The target is a DUF4298 domain-containing protein from Pseudomonadota.

Target sequence: MLSEQRLQQIAKMENILNQAEALMAEMEALQEKWQALQPEMGELFEYYFNGDWREDYAAFDEGEIPAGTPCGVLSEDAVYNLVASQQGIAETWIELAEKVQK

Starting minibinder sequence: NKIKSERRKQLIEFIEILERMKARYEFMYDRVIKRLDDDDDGDSEDYEAKLAYLEPKIELADQRIDKLEKKLAQ

Co-folded model of the target and the binder:
């Protein structure tokens, strides 16, 4: 019969394994969604950096967008925050990948 | 050497993205400056509040760019 301390350590490692496996499954699912959205995010970023976003923001700022039009994409921060968030996540994932490489 | 070269490419791309993001806040800032120069109205307090909102965003972008440029120099 294994000691109570050995059984407690096995239980702790089993809990860590279960949490890690669940997290990895969630991460894989999120990675697939992120990869699938890349073409549409690319269209949004092209609009923001190289397209008509500046002209549309100017129209928004001048009150030229009809009432009731969803235009959060023209707010000061929305696309900026998205680009910043993606860059920060990418930087962290590069660091994590380096830690797990053999 | 291959890993170090790939890291440098990633840092350069991140800096370029941050510079382009900063330029969007500068565009917004320039619009407010032009409205202040306009004889338009007495809304100068609203425009000054917008400038005070935008200035820290531009400074934060500069700080992040500086941090990445220091990493690139290592």
């Amino acid at each position: 019969m294994l000691s109570e301390q050995r059984l407690q350590q096995i239980a702790k490692m089993e809990n860590i394994l279960n949490q890690a496996e669940a997290l990895m499954a969630e991460m894989e699912a999120l990675q697939e969604k992120w990869q699938a959205l890349q073409p549409e995010m690319g269209e949004l970023f092209e609009y923001y950096f190289n397209g008509d976003w500046r002209e549309d923001y100017a129209a928004f700022d001048e009150g030229e967008i009809p009432a009731g039009t969803p235009c959060g994409v023209l707010s000061e921060d929305a696309v900026y925050n998205l680009v910043a968030s993606q860059q920060g996540i990418a930087e962290t994932w590069i660091e994590l990948a380096e830690k797990v490489q053999k | 050497n291959k890993i170090k070269s790939e890291r440098r490419k990633q840092l350069i791309e991140f800096i370029e993205i941050l510079e382009r993001m900063k330029a969007r806040y500068e565009f917004m800032y320039d619009r407010v400056i032009k409205r202040l120069d306009d004889d338009d109205d007495g809304d100068s307090e609203d425009y000054e509040a917008k400038l005070a909102y935008l200035e820290p965003k531009i400074e934060l972008a500069d700080q992040r760019i500086d941090k990445l440029e220091k990493k690139l120099a290592q």

None of these binders has been made or tested, so all structures and effects on binding are predictions.

## Step 1: Four positions on helix 1

What happens when the starting binder takes Q10L, F14Y, I17R and R24D? Predicted affinity rises, and this variant becomes the current lead. The starting design has no reliable placement on the target, but now L10 lies against target Q87, Y14 against A84 and Q87, and R17 against F49. Binder D24 meets target W53, hydrogen-bonds to Y48 and forms a salt bridge with R54. An acid plausibly suits that positive neighbor better than arginine does, though the four substitutions share the credit.

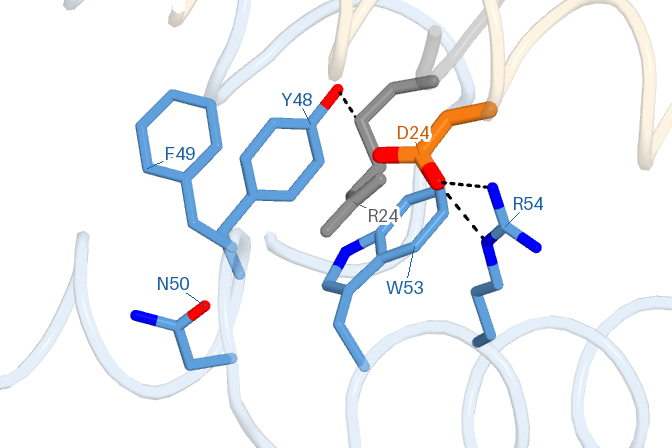
R24D near target Y48, W53 and R54, with the old side chain in gray, the new one in orange and target residues in blue. Only one of the repeated predictions is pictured each time, with dashes for its possible hydrogen bonds; only those that persist from model to model count as bonds in the text.

## Step 2: Positions 7, 10, 18 and 31

How does the current lead respond to R7E, L10F, L18I and R31S? This variant is expected to be a much weaker binder and is dropped. In the lead, R7 pairs with target E95 and E98, and R31 with D61 and E62, while L10 meets Q87 and L18 only grazes Y80. The variant cannot be placed reliably. Removing positive charge opposite both acidic patches, and adding negative charge at one, is a possible cause.

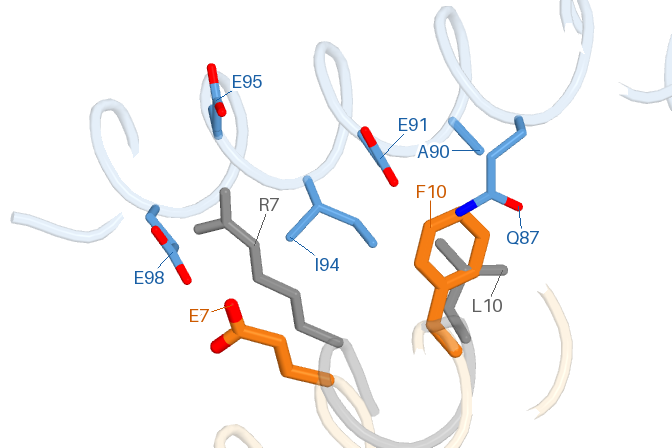
R7E and L10F, overlaid on the earlier design's pose, near target Q87, I94, E95 and E98.

## Step 3: Neighbors 27 and 28

What do F27Y and M28V do? They are expected to reduce affinity sharply, so neither is kept. Binder F27 rests on target R54, and M28 reaches W53, Y57 and E76. With the substitutions, the binding position becomes uncertain. Short, branched valine may be unable to fill methionine's space, but the added hydroxyl at 27 could also matter.

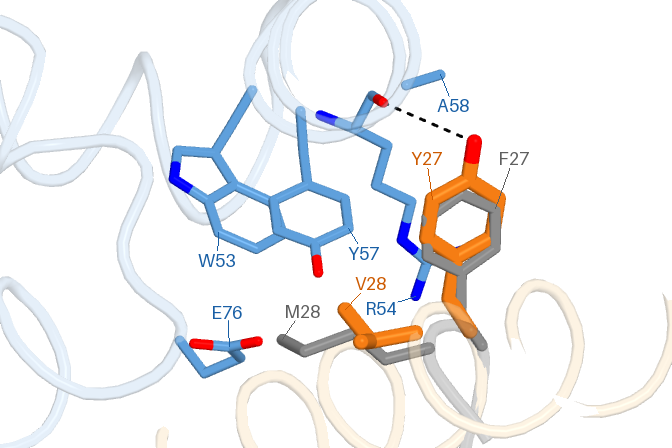
M28V and F27Y near target W53, R54, Y57 and E76.

## Step 4: Positions 27 and 35

How do F27W and R35K fare? The pair is superior by the score and joins the current lead. Binder W27 keeps the contact with target R54 and adds Y57, as a broader ring can. K35 forms salt bridges with both target D61 and E62, where arginine reached only D61. Either gain could be responsible. Meanwhile, binder R20 loses a hydrogen bond to target N50 and sits near the like-charged R54.

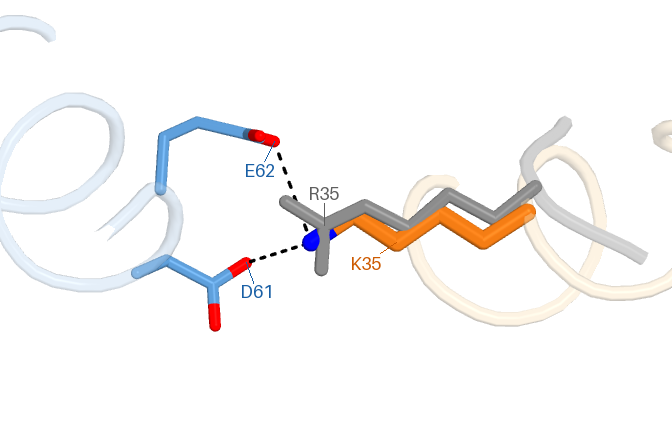
R35K beside target D61 and E62.

## Step 5: Both helices

What follows from L11A, K35E, K57E and A61G? Predicted affinity falls steeply, and the lead stands. Binder K35 loses its salt bridges to target D61 and E62, and binder K57 loses its bridge to D77. Placing glutamates opposite these acids probably hurts. Binder positions 11 and 61 make no lasting target contact before or after, although glycine can destabilize a helix.

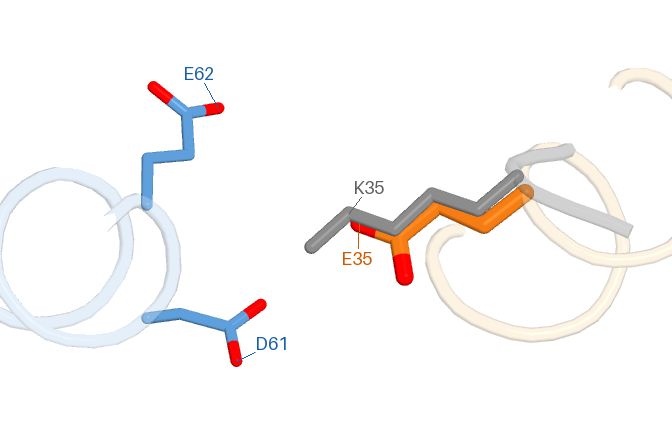
K35E with target D61 and E62.

## Step 6: Positions 7 and 14

Where do R7I and Y14F take the design? It is expected to be a weaker binder, and both are set aside. Binder I7 touches target I94 and E98 but lacks arginine's salt bridges to E95 and E98. Without its hydroxyl, F14 keeps target Q87 and trades A84 for A90 and E91. Binder L68 and K71 also gain contacts, so the contacts alone do not clearly explain the decline.

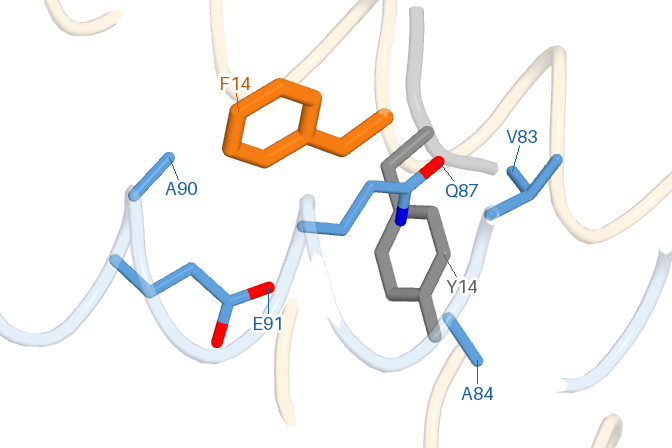
Y14F among target A84, Q87, A90 and E91.

## Step 7: Positions 17 and 54

What is the effect of R17L with L54Q? The variant is inferior by the score and is not kept. Binder L17 lies against target F49 as arginine did, and binder Q54 turns a faint contact with E76 into a hydrogen bond. Elsewhere, binder Y14, Y25 and K50 lose contacts with target A84, E76 and Y57, respectively. Those losses may outweigh the new bond.

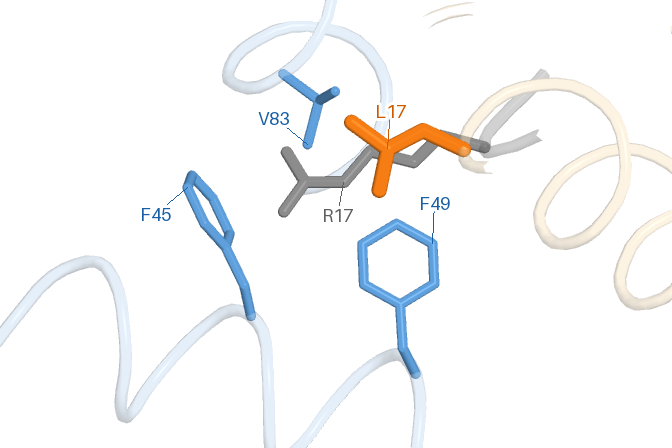
R17L near target F45, F49 and V83.

## Step 8: Positions 24 and 28

How does the binder take D24M and M28T? Its predicted affinity drops a long way, leaving the lead unchanged. Binder M24 touches target Y48, W53 and R54, but cannot reproduce aspartate's hydrogen bond and salt bridge. The smaller T28 retains target Y57 while losing W53 and E76. This suggests that the middle of helix 1 needs both polar pairing and a side chain with reach.

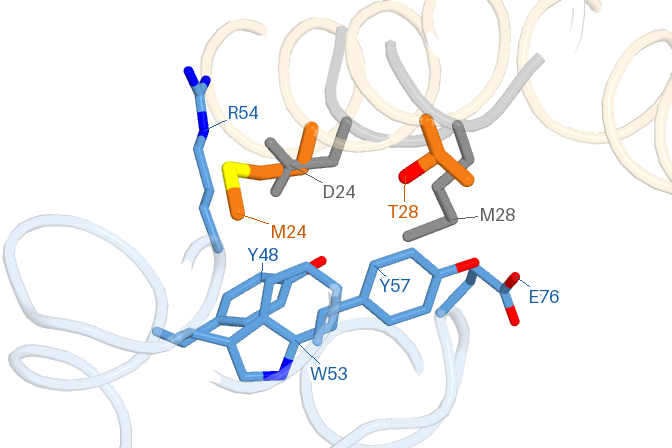
D24M and M28T beside target Y48, W53, R54 and Y57.

## Step 9: Two histidines

What comes of R7H and Y53H? Together they are expected to enhance affinity, and the variant becomes the current lead. Binder H7 stays against target I94 without the salt bridges to E95 and E98. Binder H53 hydrogen-bonds to target D77, just as tyrosine did. The contacts do not explain the gain, but they suggest that losing the same bridges need not have caused the declines in steps 2 and 6.

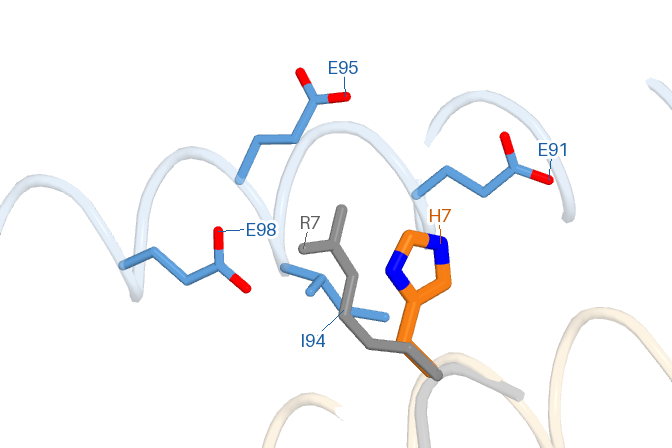
R7H near target I94, E95 and E98.

## Step 10: Two arginines

What if R31M and R64V are introduced? Predicted affinity falls, and both arginines stay. Binder R31 touches target A58 and pairs with D61 and E62, whereas methionine only brushes Y57 and D61. Binder R64 pairs with target E91, while valine has no lasting contact. Neutral side chains leave these acids without those partners, which probably accounts for the loss.

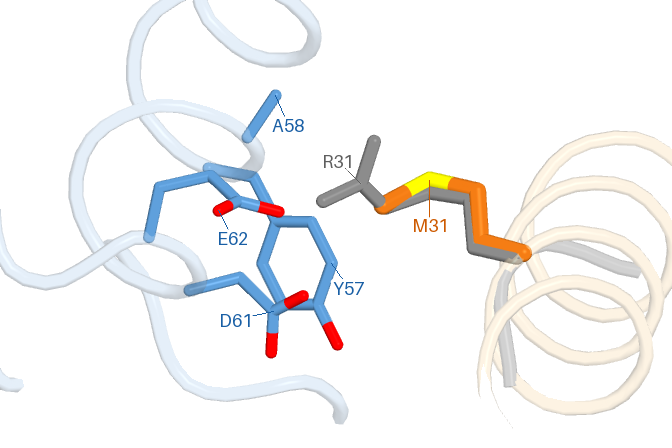
R31M beside target Y57, A58, D61 and E62.

## Step 11: Along helix 1

How do L10S, Y14Q, R17M and Y25L compare with the lead? They are far inferior by the score and are discarded. Binder S10 and Q14 only skim target Q87, where the larger residues sat firmly. L25 keeps target E76 but loses Y80 and the hydrogen bond to D77. M17 adds target V83 to its contact with F49, yet binder M21 loses Y48 and F49. The smaller side chains seem to loosen a long stretch of the interface.

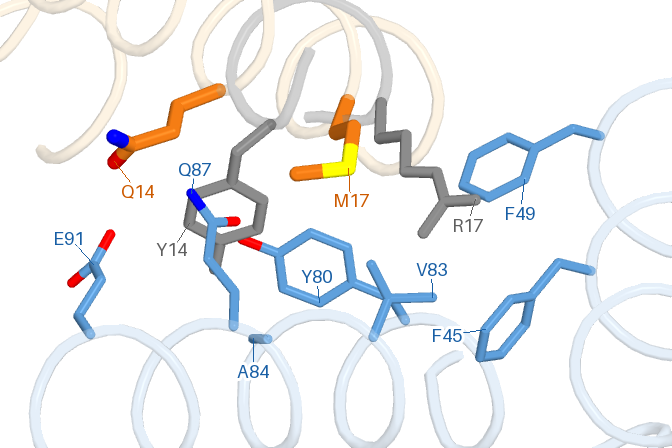
R17M and Y14Q near target F49, V83, Q87 and E91.

## Step 12: Positions 3 and 20

What do I3V and R20E bring? Predicted affinity is about the same, so the lead is retained. Binder V3 touches target E98, where isoleucine grazed Q101. E20 still lies against target F49, shedding both arginine's hydrogen bond to that residue's backbone and its like-charge approach to R54. These effects may offset each other.

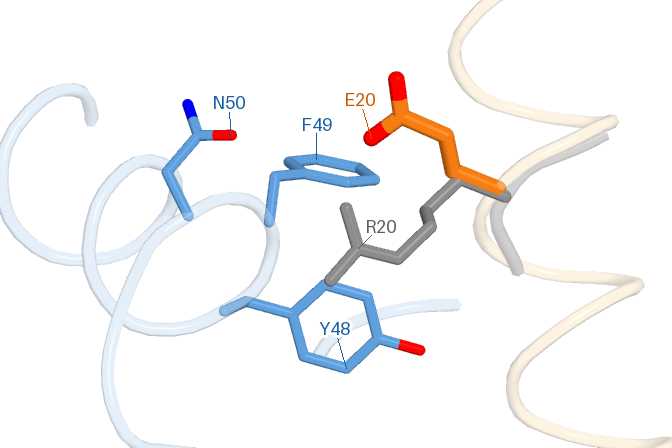
R20E near target Y48, F49 and N50.

## Step 13: Four charged residues

What results from R20L, D24A, R31K and K50E? The set is expected to reduce affinity and is left behind. Binder L20 keeps target F49, and K31 keeps both salt bridges while losing A58. However, A24 gives up the bonds to target Y48 and R54, and binder position 50 exchanges a salt bridge with D61 for an unfavorable approach to E76. These last two changes are the likeliest costs.

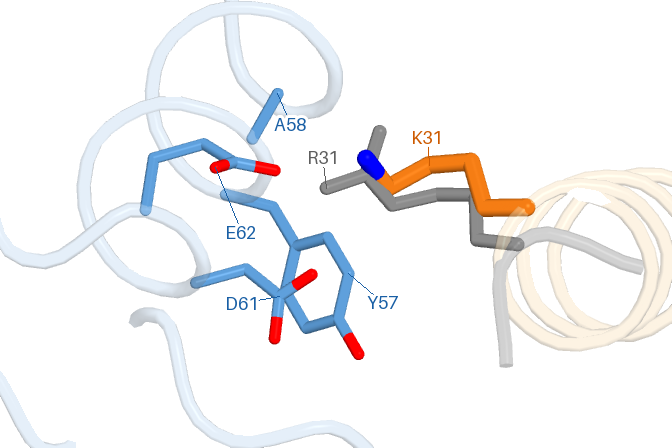
R31K beside target A58, D61 and E62.

## Step 14: Positions 11, 21, 31 and 35

What happens with L11A, M21K, R31F and K35Y? The result is expected to be a far weaker binder and is not carried forward. No dependable binding position emerges. In the lead, L11 touches target E91, M21 nestles among Y48, F49, Y80 and V83, and R31 and K35 pair with D61 and E62. Putting a charge into that hydrophobic cluster and neutral rings opposite the acids probably mismatches both sites.

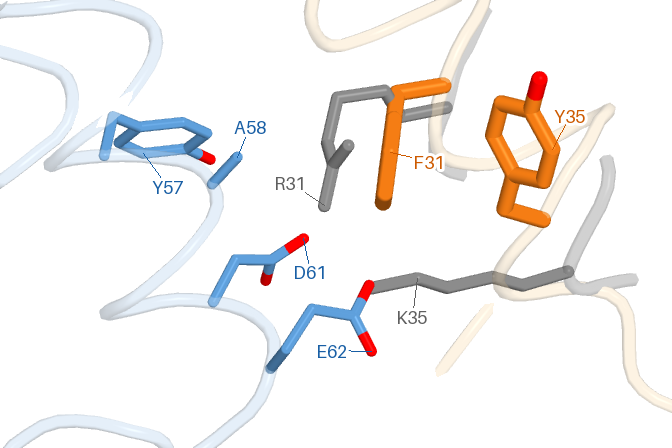
R31F and K35Y, overlaid on the earlier design's pose, near target D61 and E62.

## Step 15: Position 20

What does R20I do alone? Predicted affinity rises, and isoleucine enters the current lead. Binder I20 keeps the contact with target F49, gives up the backbone hydrogen bond and removes a positive charge near R54. A hydrophobic side chain plausibly suits the phenyl ring. Relieving repulsion may not be the whole reason, since glutamate brought no gain in step 12. Leucine's effect in step 13 cannot be separated from its companions.

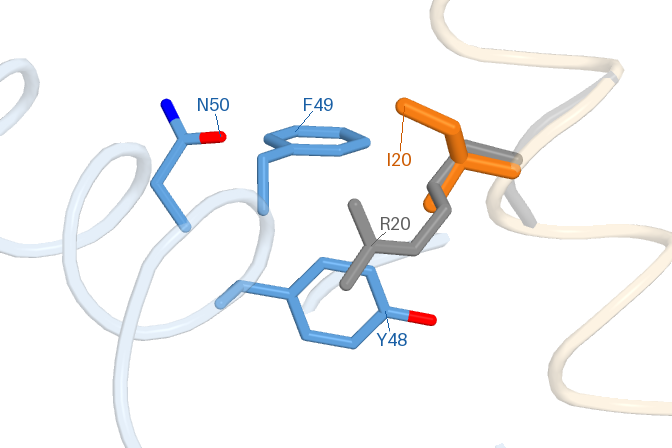
R20I near target Y48, F49 and N50.

## Step 16: Positions 33 and 46

How do I33V and D46A affect the design? It is roughly level by the score, and neither is adopted. These binder positions have no lasting contact with the target before or after, which fits the outcome. Binder K50 gains a salt bridge with target E76, without evident benefit.

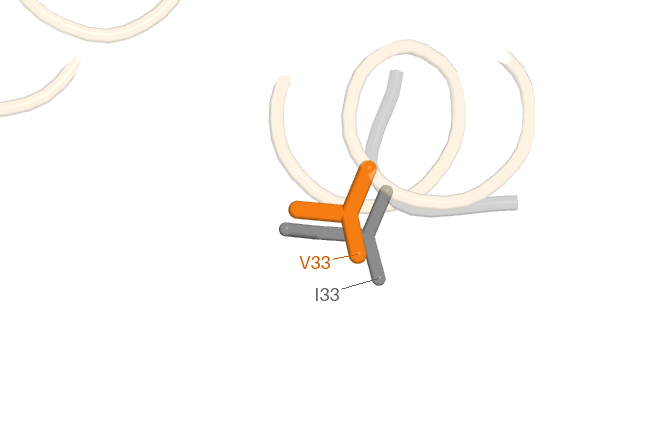
I33V, with no target residue close enough to be drawn.

## Step 17: Positions 10 and 27

What is the outcome of L10H and W27K? They are expected to reduce affinity greatly, so the lead holds. Binder L10 rests on target Q87, and W27 spreads across R54, Y57 and A58. The variant has no trustworthy placement. Lysine lacks the ring's broad surface and may repel target R54, though the more polar histidine could contribute too.

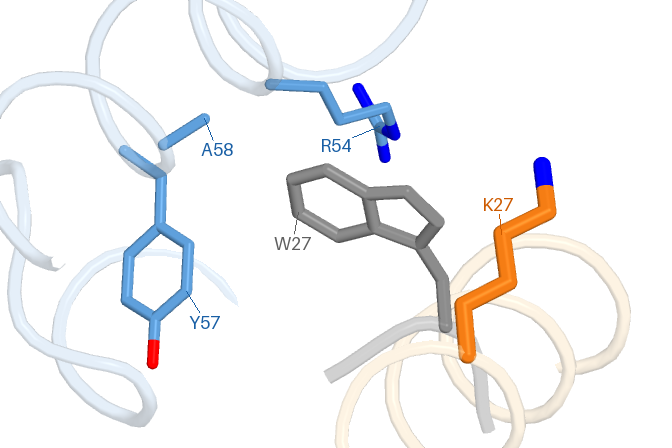
W27K beside target R54, Y57 and A58.

## Step 18: Positions 3, 14, 23 and 24

How does the lead fare with I3F, Y14Q, A23P and D24E? Predicted affinity falls sharply, and all four are dropped. Binder F3 gains contact with target A97 and E98. Q14 hydrogen-bonds to the backbone of target Q87 but loses V83, while E24 keeps the R54 salt bridge but loses the hydrogen bond to Y48. P23 preserves a backbone hydrogen bond to target R54, yet proline may strain the binder's helix.

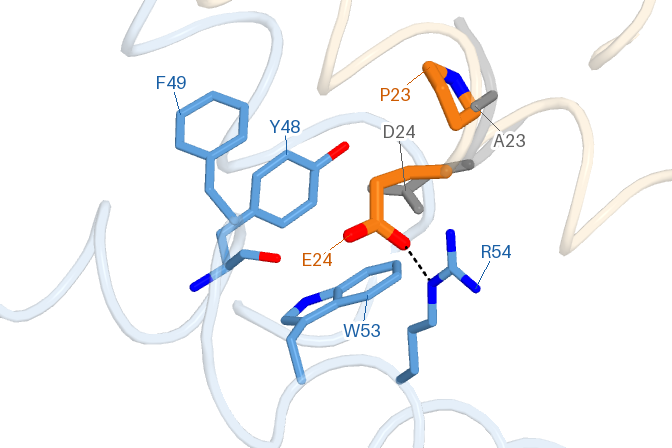
D24E and A23P near target Y48, W53 and R54.

## Step 19: Positions 14, 20, 24 and 35

What do Y14Q, I20H, D24N and K35R produce? The variant is far inferior by the score and is not kept. Binder H20 still meets target F49, and R35 still pairs with D61 and E62. Q14 hydrogen-bonds to target Q87 and E91 but loses V83. N24 hydrogen-bonds to target R54 and the backbone of Y48, without a salt bridge. Binder L10, L11 and Y25 also lose contacts, so the new hydrogen bonds apparently cannot replace close packing and charge pairing.

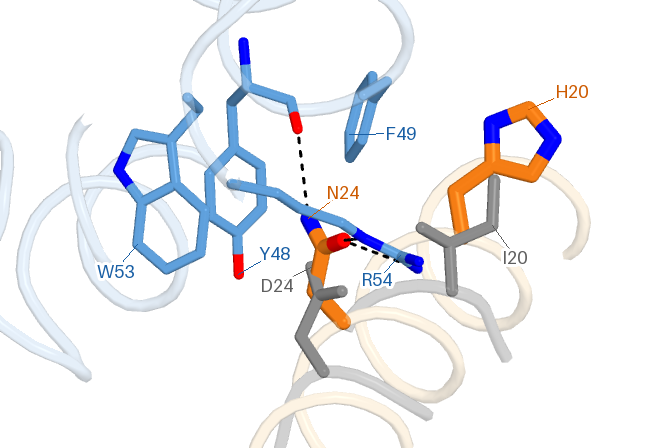
D24N and I20H near target Y48, F49, W53 and R54.

## What the predictions favor

The best design overall is the lead from step 15, which carries R7H, Q10L, F14Y, I17R, R20I, R24D, F27W, R35K and Y53H. It is far superior to the start by the score, and its interface is modelled with confidence.

Final sequence: NKIKSEHRKLLIEYIERLEIMKADYEWMYDRVIKKLDDDDDGDSEDYEAKLAHLEPKIELADQRIDKLEKKLAQ

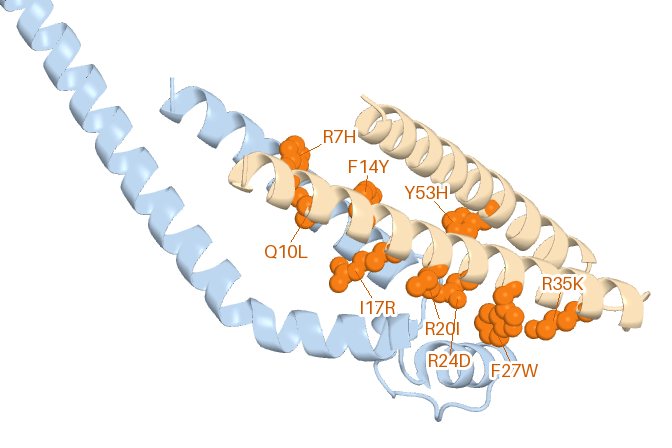
The final complex, with the target in pale blue, the binder in pale orange and side chains that differ from the start as orange spheres.

Helix 1 carries most of the interface. The predictions favor hydrophobic side chains at binder positions 20 and 21, with I20 against target F49 and M21 among Y48, F49, Y80 and V83. They also favor substantial side chains nearby: W27 across target R54, Y57 and A58, M28 reaching W53, and Y25 touching Y80 and hydrogen-bonding to D77. Toward the helix's start, binder H7 meets target I94, L10 and Y14 cover Q87, and R17 lies against F45 and F49. Only I20 has its benefit isolated by a single substitution.

Among polar contacts, the favored pattern is aspartate at binder position 24, bonding to target Y48 and R54, and positive residues at 31 and 35, facing D61 and E62. On helix 2, binder K50, H53 and R64 partner target D61, D77 and E91, respectively.

The predictions weigh against acids opposite the target's acidic patches, lysine at binder positions 21 or 27, smaller side chains at 14, 25 or 28, and replacing D24. These warnings come from combined substitutions, so each is an inference.